The target was a DUF3368 domain-containing protein from the FCB group.

Target sequence: MIIIDNTVLSNFARTNHLQLLELFCRSRGLIVQAVREEFQRGINRGLFPETDLSWMNQIDITDPKEIYLSQRYRLELGNGESDSLAIAVSRNHELLTDDRKARQIGFREQIRVSGSVGVLGSLIRRSTISLLEGNRMLAEFINAGYFSPVEELDDLI

Starting nanobody, numbered sequentially like the target: QVQLQESGGGLVQAGGSLRLSCAKSGRTDDDNNGGWFRQAPGKEREFVAAIDMDGNKTNYADSVKGRFTILRDKGMNTAYLQMNSLEPEDTAVYYCAAFNDKHGRPHDSDFWGQGTQVTVSS

Predicted starting complex, target first:
């Protein structure tokens, strides 16, 4: 399963490419309540249009181990990132995040972590989009405020 | 809790300049990336500029590159947006933001100002 935090979700939503994130997830997309609420605040502030998130199933913390992990992660991360990471670590799910601290913790905990650039790279390798389309989408993310680690996807293929 | 207050908005003729200020107050123990967004009537709020917490990396929307400069004064806990060569299409409410994480999520900021109106007349 793939847990999606607001950082990756927002890049695709603000540029009207959520359908491609849905294709990347192949019906395995999960979202925590805290991330859903954060995204709704973005809608209320006019950062995204009204957006259908029903293709993701809701998942939330259900046991004491996950509560403990989330409380530890909140020392460095926001609520949505902490809950998402705690579940991803506890259940060995993939995490989609662009938050550098969340990515570092995920690597340390030995879970699969991908960011927005990683999602675009995967879509190109699957031939869902071309390299030209992927680079256009990356430019749209950057123009919407994303601090990308790269200016183009060419070397990541 | 961080509080943000914008100032420096107003009416200016096309080709003119304004400097917006964003004063950060309240709990100041967080190093945050700073950013500016704007919203014109009937449009979505759009990104304008961001600066990382160290002041070393900046990012601008294509529509403002070369005309706008984001600056940060950590000693005064203040961010600035210098706006030059203003055009009527720059007319909007300008919002400053402080991003709770340190990794370039300007649209995911936990803290927003109330906005300041900038109006550019032709």
């Amino acid at each position: 399963m793939i847990i999606i935090d607001n950082t990756v979700l927002s890049n695709f939503a603000r540029t009207n490419h959520l359908q491609l994130l849905e294709l990347f997830c192949r019906s395995r997309g999960l979202i925590v309540q805290a991330v859903r609420e954060e995204f709704q605040r973005g809608i209320n502030r006019g950062l995204f249009p009204e957006t259908d998130l029903s293709w993701m199933n809701q998942i939330d913390i259900t046991d004491p181990k996950e509560i403990y992990l989330s409380q530890r992660y909140r020392l460095e991360l926001g609520n949505g990132e902490s809950d998402s990471l705690a579940i991803a670590v506890s259940r060995n799910h993939e995490l989609l995040t662009d938050d550098r601290k969340a990515r570092q913790i995920g690597f340390r905990e030995q879970i699969r972590v991908s960011g927005s650039v990683g999602v675009l790279g995967s879509l190109i390798r699957r031939s869902t989009i071309s390299l030209l389309e992927g680079n256009r989408m990356l430019a749209e993310f950057i123009n919407a405020g994303y601090f990308s680690p790269v200016e183009e996807l060419d070397d990541l293929i | 809790q961080v509080q943000l207050q914008e100032s420096g908005g107003g009416l200016v003729q096309a080709g003119g300049s304004l400097r917006l200020s964003c004063a950060k107050s309240g709990r100041t123990d967080d190093d945050n990336n700073g950013g500016w967004f704007r919203q014109a009537p009937g449009k979505e709020r759009e990104f304008v500029a961001a600066i990382d917490m160290d002041g070393n990396k900046t990012n601008y929307a294509d529509s403002v590159k070369g005309r706008f400069t984001i600056l940060r004064d950590k000693g005064m806990n203040t961010a600035y947006l210098q706006m030059n060569s203003l055009e009527p299409e720059d007319t909007a409410v300008y919002y400053c933001a402080a991003f709770n994480d340190k990794h370039g999520r300007p649209h995911d900021s936990d803290f927003w100002g109330q906005g300041t109106q900038v109006t550019v007349s032709s």

Nothing was measured in the lab, so every structure and outcome here was a computed prediction.

Trial 1, D101Y/S109W, gave a much poorer predicted binder than the starting design. The binder's D101, in CDR3, had sat near the target's like-charged E81 and D99, while S109, in the same loop, had only grazed the target's R45. The variant had no reliable pose in which to read new contacts. Two bulky aromatic rings may have been hard to accommodate, but neither edit could be blamed alone.

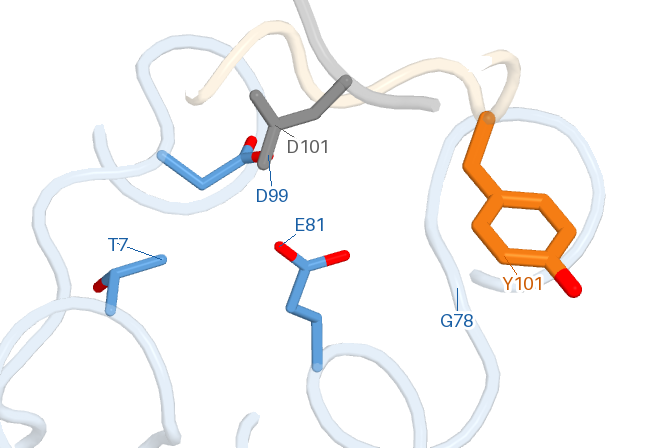
D101Y is overlaid on the earlier pose near the target's T7, G78, E81 and D99, with the old side chain gray, the new one orange and target residues blue. Dashes in these pictures mark polar contacts in a single prediction; a bond that most other predictions lack is treated as absent in the text.

Trial 2 tried N33G/S109T on the starting design, and this variant was a far poorer predicted binder. The binder's N33, in CDR1, had only brushed the target's F147, much as S109 brushed the target's R45. The complex could not be modelled with confidence, and such faint original contacts did not explain the drop.

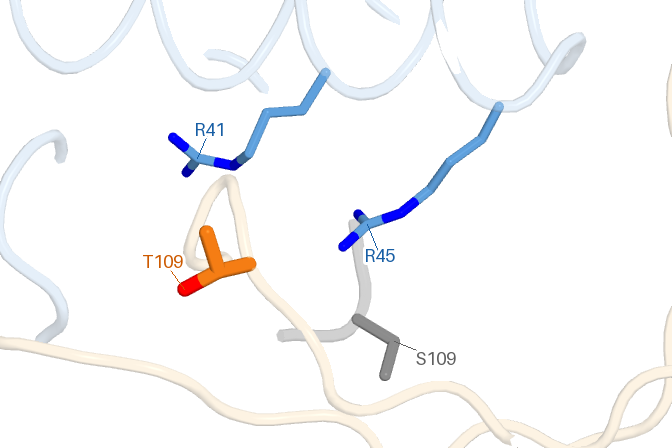
S109T is overlaid on the earlier pose beside the target's R41 and R45.

In trial 3, H103K/R105I left predicted binding about where it had been. Within CDR3, H103 had rested against the target's R100, and R105 had lain on the target's T7 while forming a salt bridge with its E81. Afterwards I105 kept the T7 contact and K103 took over the salt bridge. Moving the positive charge along the loop may have been an even exchange, and the starting sequence remained the working design.

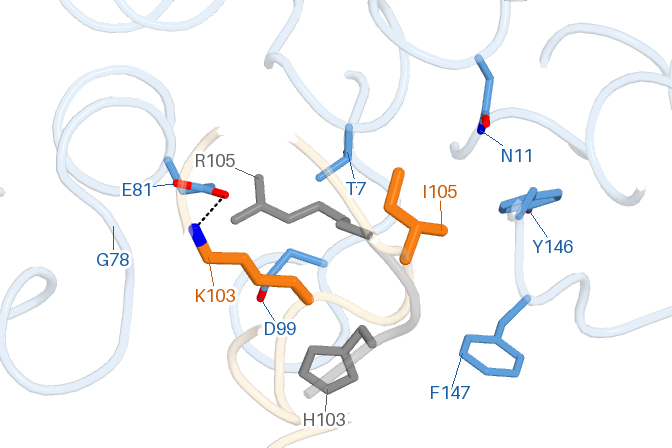
R105I and H103K are shown with target residues including T7, E81, D99 and Y146.

Trial 4 made the single edit D101Q and produced a poorer predicted binder. Glutamine removed the negative charge that had sat near the target's E81 and D99, which might have been expected to help. Yet no dependable pose emerged, so the contacts offered no explanation. An apparent charge clash was not enough to show that a replacement would do better.

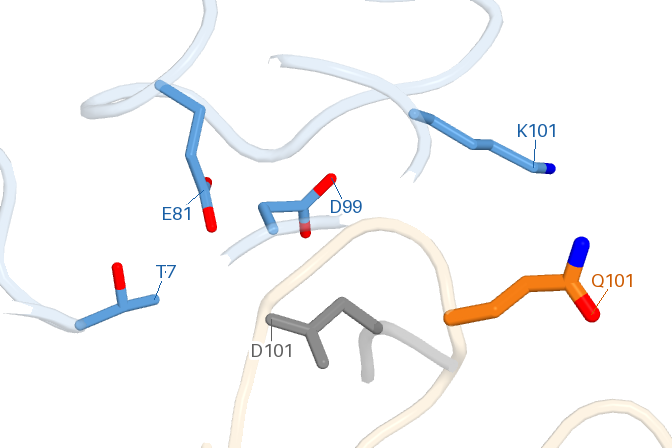
D101Q is shown with the target's T7, E81, D99 and K101.

With R105Q/H107Q, trial 5 yielded a much better predicted binder. The binder's position 105 gave up its T7 contact and E81 salt bridge, and the glutamine instead hydrogen-bonded to the target's N11 and lay against its Y146. Q107 kept the histidine's contact with the target's R14 and added hydrogen bonds to S10 and N11. Elsewhere, the binder's K102 reached the target's E76 and L77.

Glutamine's neutral amide can both donate and accept hydrogen bonds, which plausibly suited the polar side chains on this target helix. The credit belonged to the pair, and both edits entered the working design.

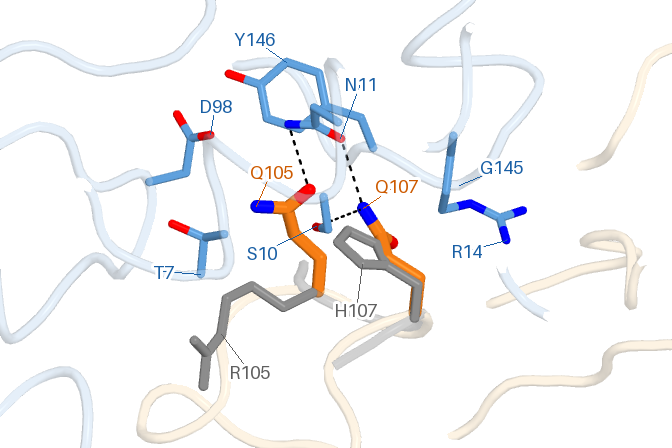
H107Q and R105Q are shown with target residues including S10, N11, R14 and Y146.

Trial 6 introduced D108P in CDR3, and the result was a better predicted binder. In the working design, the aspartate had hydrogen-bonded to the target's N6 and S10 and touched T7. Proline settled against a different patch, made of the target's E38, G42, L47 and F48, and its backbone accepted a hydrogen bond from the target's R45. The binder's framework residue E44 also met the target's P49.

The nonpolar ring probably suited the leucine and phenylalanine, and its rigidity may have steadied the loop. The edit was kept.

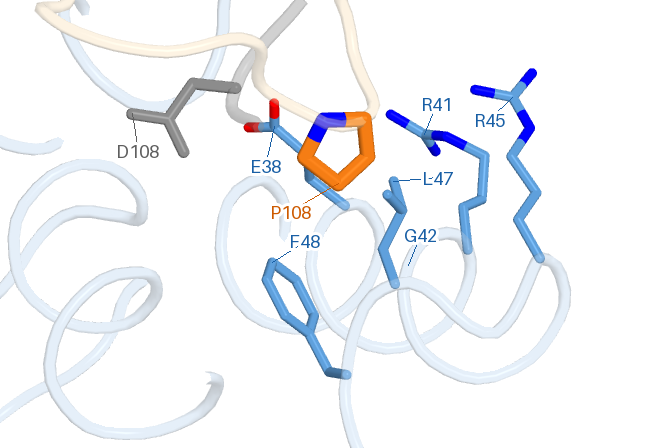
D108P is shown with the old binder overlaid on the new pose, among the target's E38, R41, G42, R45, L47 and F48.

The I51L edit of trial 7 made neither a better nor a poorer predicted binder. In this CDR2 position, both side chains only skimmed the target's F147, although the binder's Q105 lost its contact with the target's Y146. A swap between similar residues so far from close contact apparently mattered little, and it was not retained.

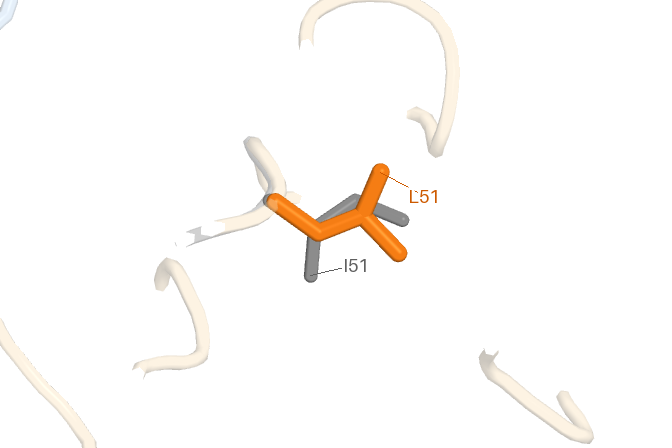
I51L is shown with no target residue near enough to be drawn.

A better predicted binder came from G104R in trial 8. The CDR3 glycine had made a backbone-to-backbone hydrogen bond with the target's F147. Arginine preserved it, added another hydrogen bond to the F147 backbone, and lay against the target's Y146, F147 and P149.

No salt bridge appeared, so the benefit probably came from arginine's reach and hydrogen bonding: its long side chain could cover ring-shaped residues that glycine left untouched. R104 joined the working design.

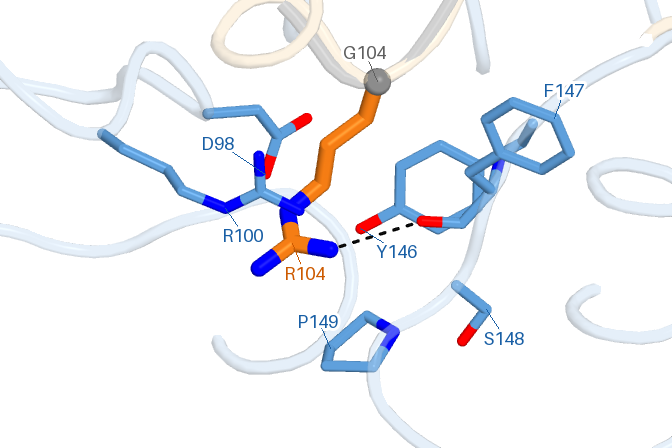
G104R is shown with target residues including Y146, F147, S148 and P149.

Trial 9 tested K102G, which proved a better predicted binder. The CDR3 lysine had hydrogen-bonded to the backbone of the target's E76 and rested on its D99 and R100. Glycine kept only the existing backbone-to-backbone hydrogen bond with R100. Farther along the loop, Q105 gained contact with the target's G145, and P108 with its L47.

Losing side-chain contacts did not by itself explain the gain. Glycine may have let the loop settle more comfortably, or removed an unwelcome positive charge beside the target's R100. This edit was also carried forward.

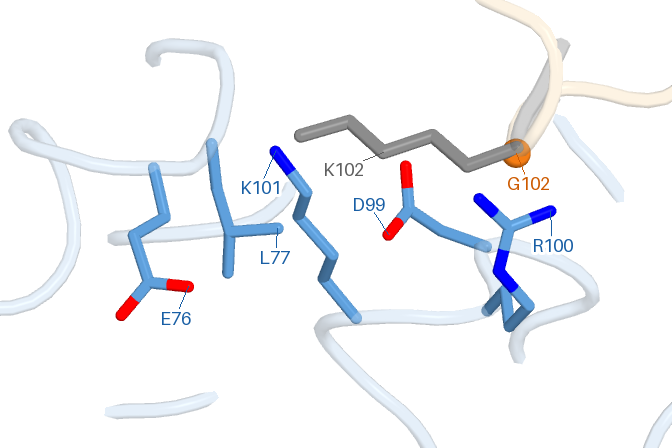
K102G is shown with the target's E76, L77, D99, R100 and K101.

For D101G in trial 10, predicted binding was essentially unchanged. By then the binder's D101 formed a salt bridge with the target's R100. Glycine made no lasting target contact, while the binder's H103 picked up the target's T7. The salt bridge therefore seemed dispensable in this setting, and the working design simply kept D101.

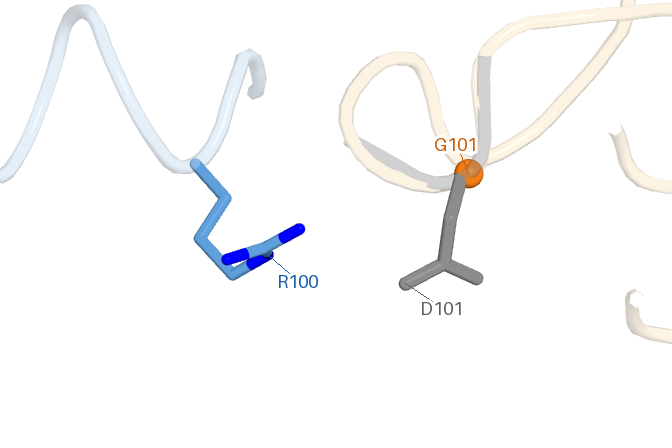
D101G is shown beside the target's R100.

Trial 11, S109D, gave a comparable predicted binder. The serine had lain against the target's E38, hydrogen-bonding to it through both backbone and side chain. Aspartate kept the packing and the backbone bond and gained a salt bridge with the target's R41, but it also put a negative charge beside E38. Gain and cost may have cancelled, and the edit was set aside.

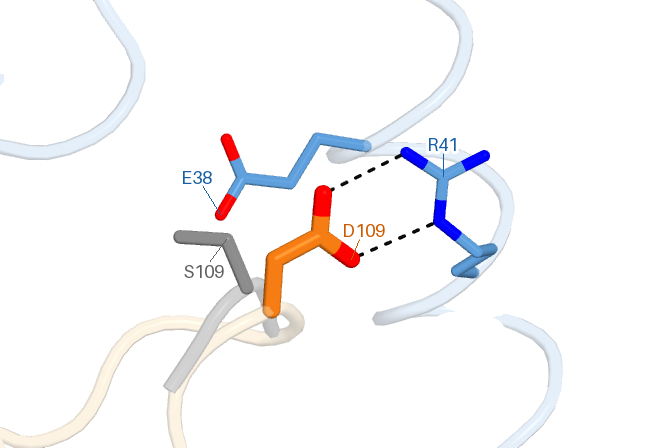
S109D is shown with the target's E38 and R41.

When trial 12 combined G102P/R104G, the variant was a poorer predicted binder. P102 rested on the target's R100 but lost the backbone hydrogen bond, consistent with proline having no amide hydrogen to donate. G104 kept its backbone pairing with the target's F147 but surrendered the arginine's packing on Y146, F147 and P149. The binder's D101 also lost its salt bridge, and H103 its hydrogen bond to the target's E81.

Reversing the helpful edit of trial 8 probably contributed, while the proline's share could not be separated. Neither edit was kept.

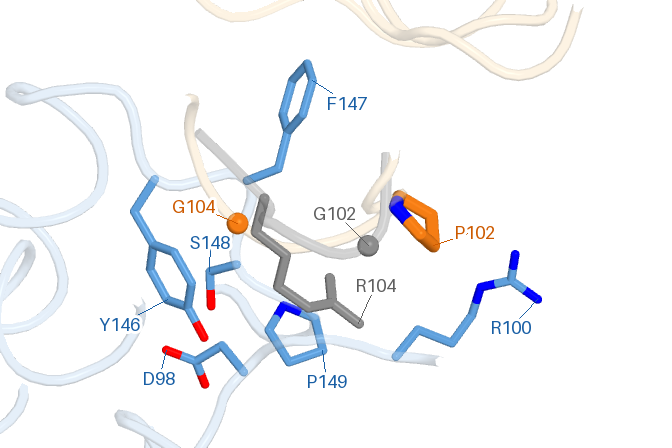
R104G and G102P are shown with target residues including R100, Y146, F147 and P149.

Trial 13 made the edit S109K, and the variant was about as good a predicted binder as the working design. Lysine lost serine's side-chain hydrogen bond to the target's E38, kept the packing and backbone bond, and formed a salt bridge with the target's E81. Since opposite charges had fared alike here, the shared E38 contacts may have mattered more than either salt bridge. Serine stayed.

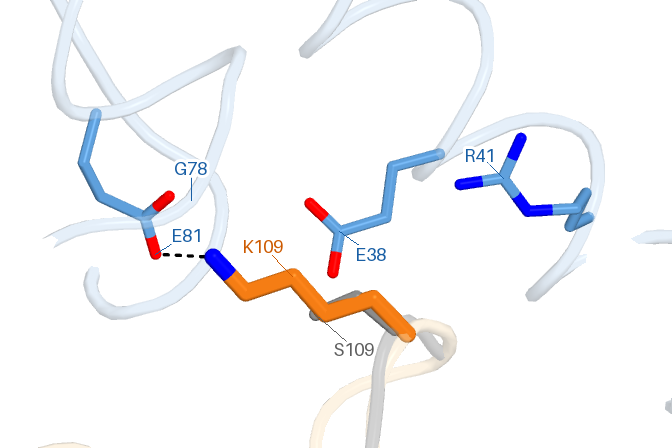
S109K is shown with the target's E38, R41, G78 and E81.

I51Q, in trial 14, made no appreciable difference to predicted binding. Like isoleucine and leucine, glutamine scarcely reached the target's F147. Polar and nonpolar side chains thus seemed interchangeable at this fringe position, and the working design stood.

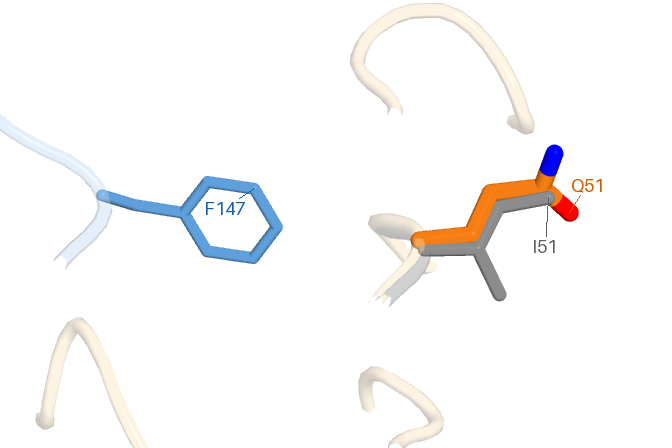
I51Q is shown near the target's F147.

In trial 15, F99R made the design a poorer predicted binder. The CDR3 phenylalanine had packed against the target's F147, whereas arginine hydrogen-bonded to the backbone of the target's G145. The binder's F37 also lost the target's L47, and Q105 lost G145. A polar bond apparently could not replace the contact between two aromatic rings, and the edit was dropped.

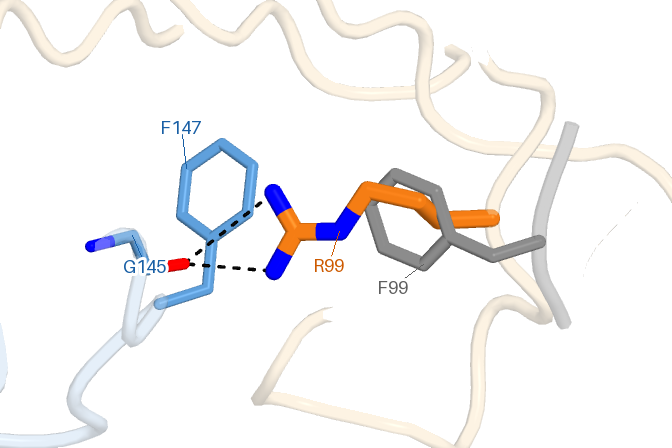
F99R is shown with the target's G145 and F147.

The best design overall was that of trial 9, carrying K102G/G104R/R105Q/H107Q/D108P. It was a much better predicted binder than the start, with a confidently modelled interface.

Final sequence: QVQLQESGGGLVQAGGSLRLSCAKSGRTDDDNNGGWFRQAPGKEREFVAAIDMDGNKTNYADSVKGRFTILRDKGMNTAYLQMNSLEPEDTAVYYCAAFNDGHRQPQPSDFWGQGTQVTVSS

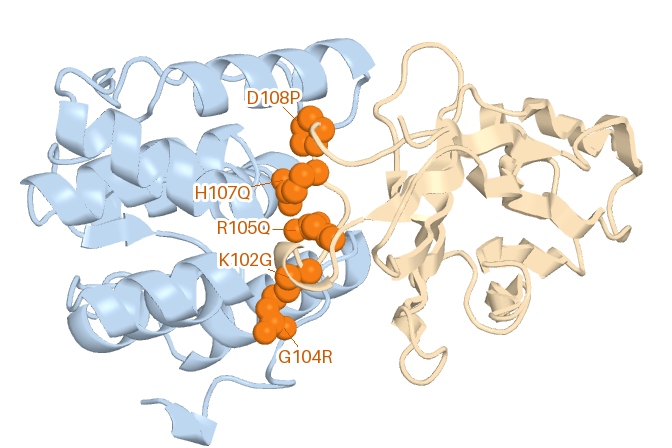
The whole final complex is shown with the target pale blue, the binder pale orange and the side chains that differ from the start as orange spheres.

The predictions favored a binder that covered the target's loop from G145 to P149, especially F147. That meant an aromatic ring at binder position 99 and a long, hydrogen-bonding arginine at 104, with A50, N59 and framework F47 completing the cover. On the target's other hydrophobic patch, around L47 and F48, they favored proline over aspartate at binder position 108, flanked by framework F37 and W112.

Between these patches, the predictions favored the glutamine pair at binder positions 105 and 107, which finally hydrogen-bonded to the target's N11 and S10, respectively. Glycine suited position 102, where the backbone paired with the target's R100. Position 51 was permissive, as was 109 in the improved design, and adding salt bridges at 109 brought no predicted gain.

The predictions argued against arginine at 99 and against combining proline at 102 with glycine at 104. On the starting design, they also disfavored D101Q, D101Y/S109W and N33G/S109T. Position 101 later tolerated glycine, so each such warning applied most securely to the design in which it arose.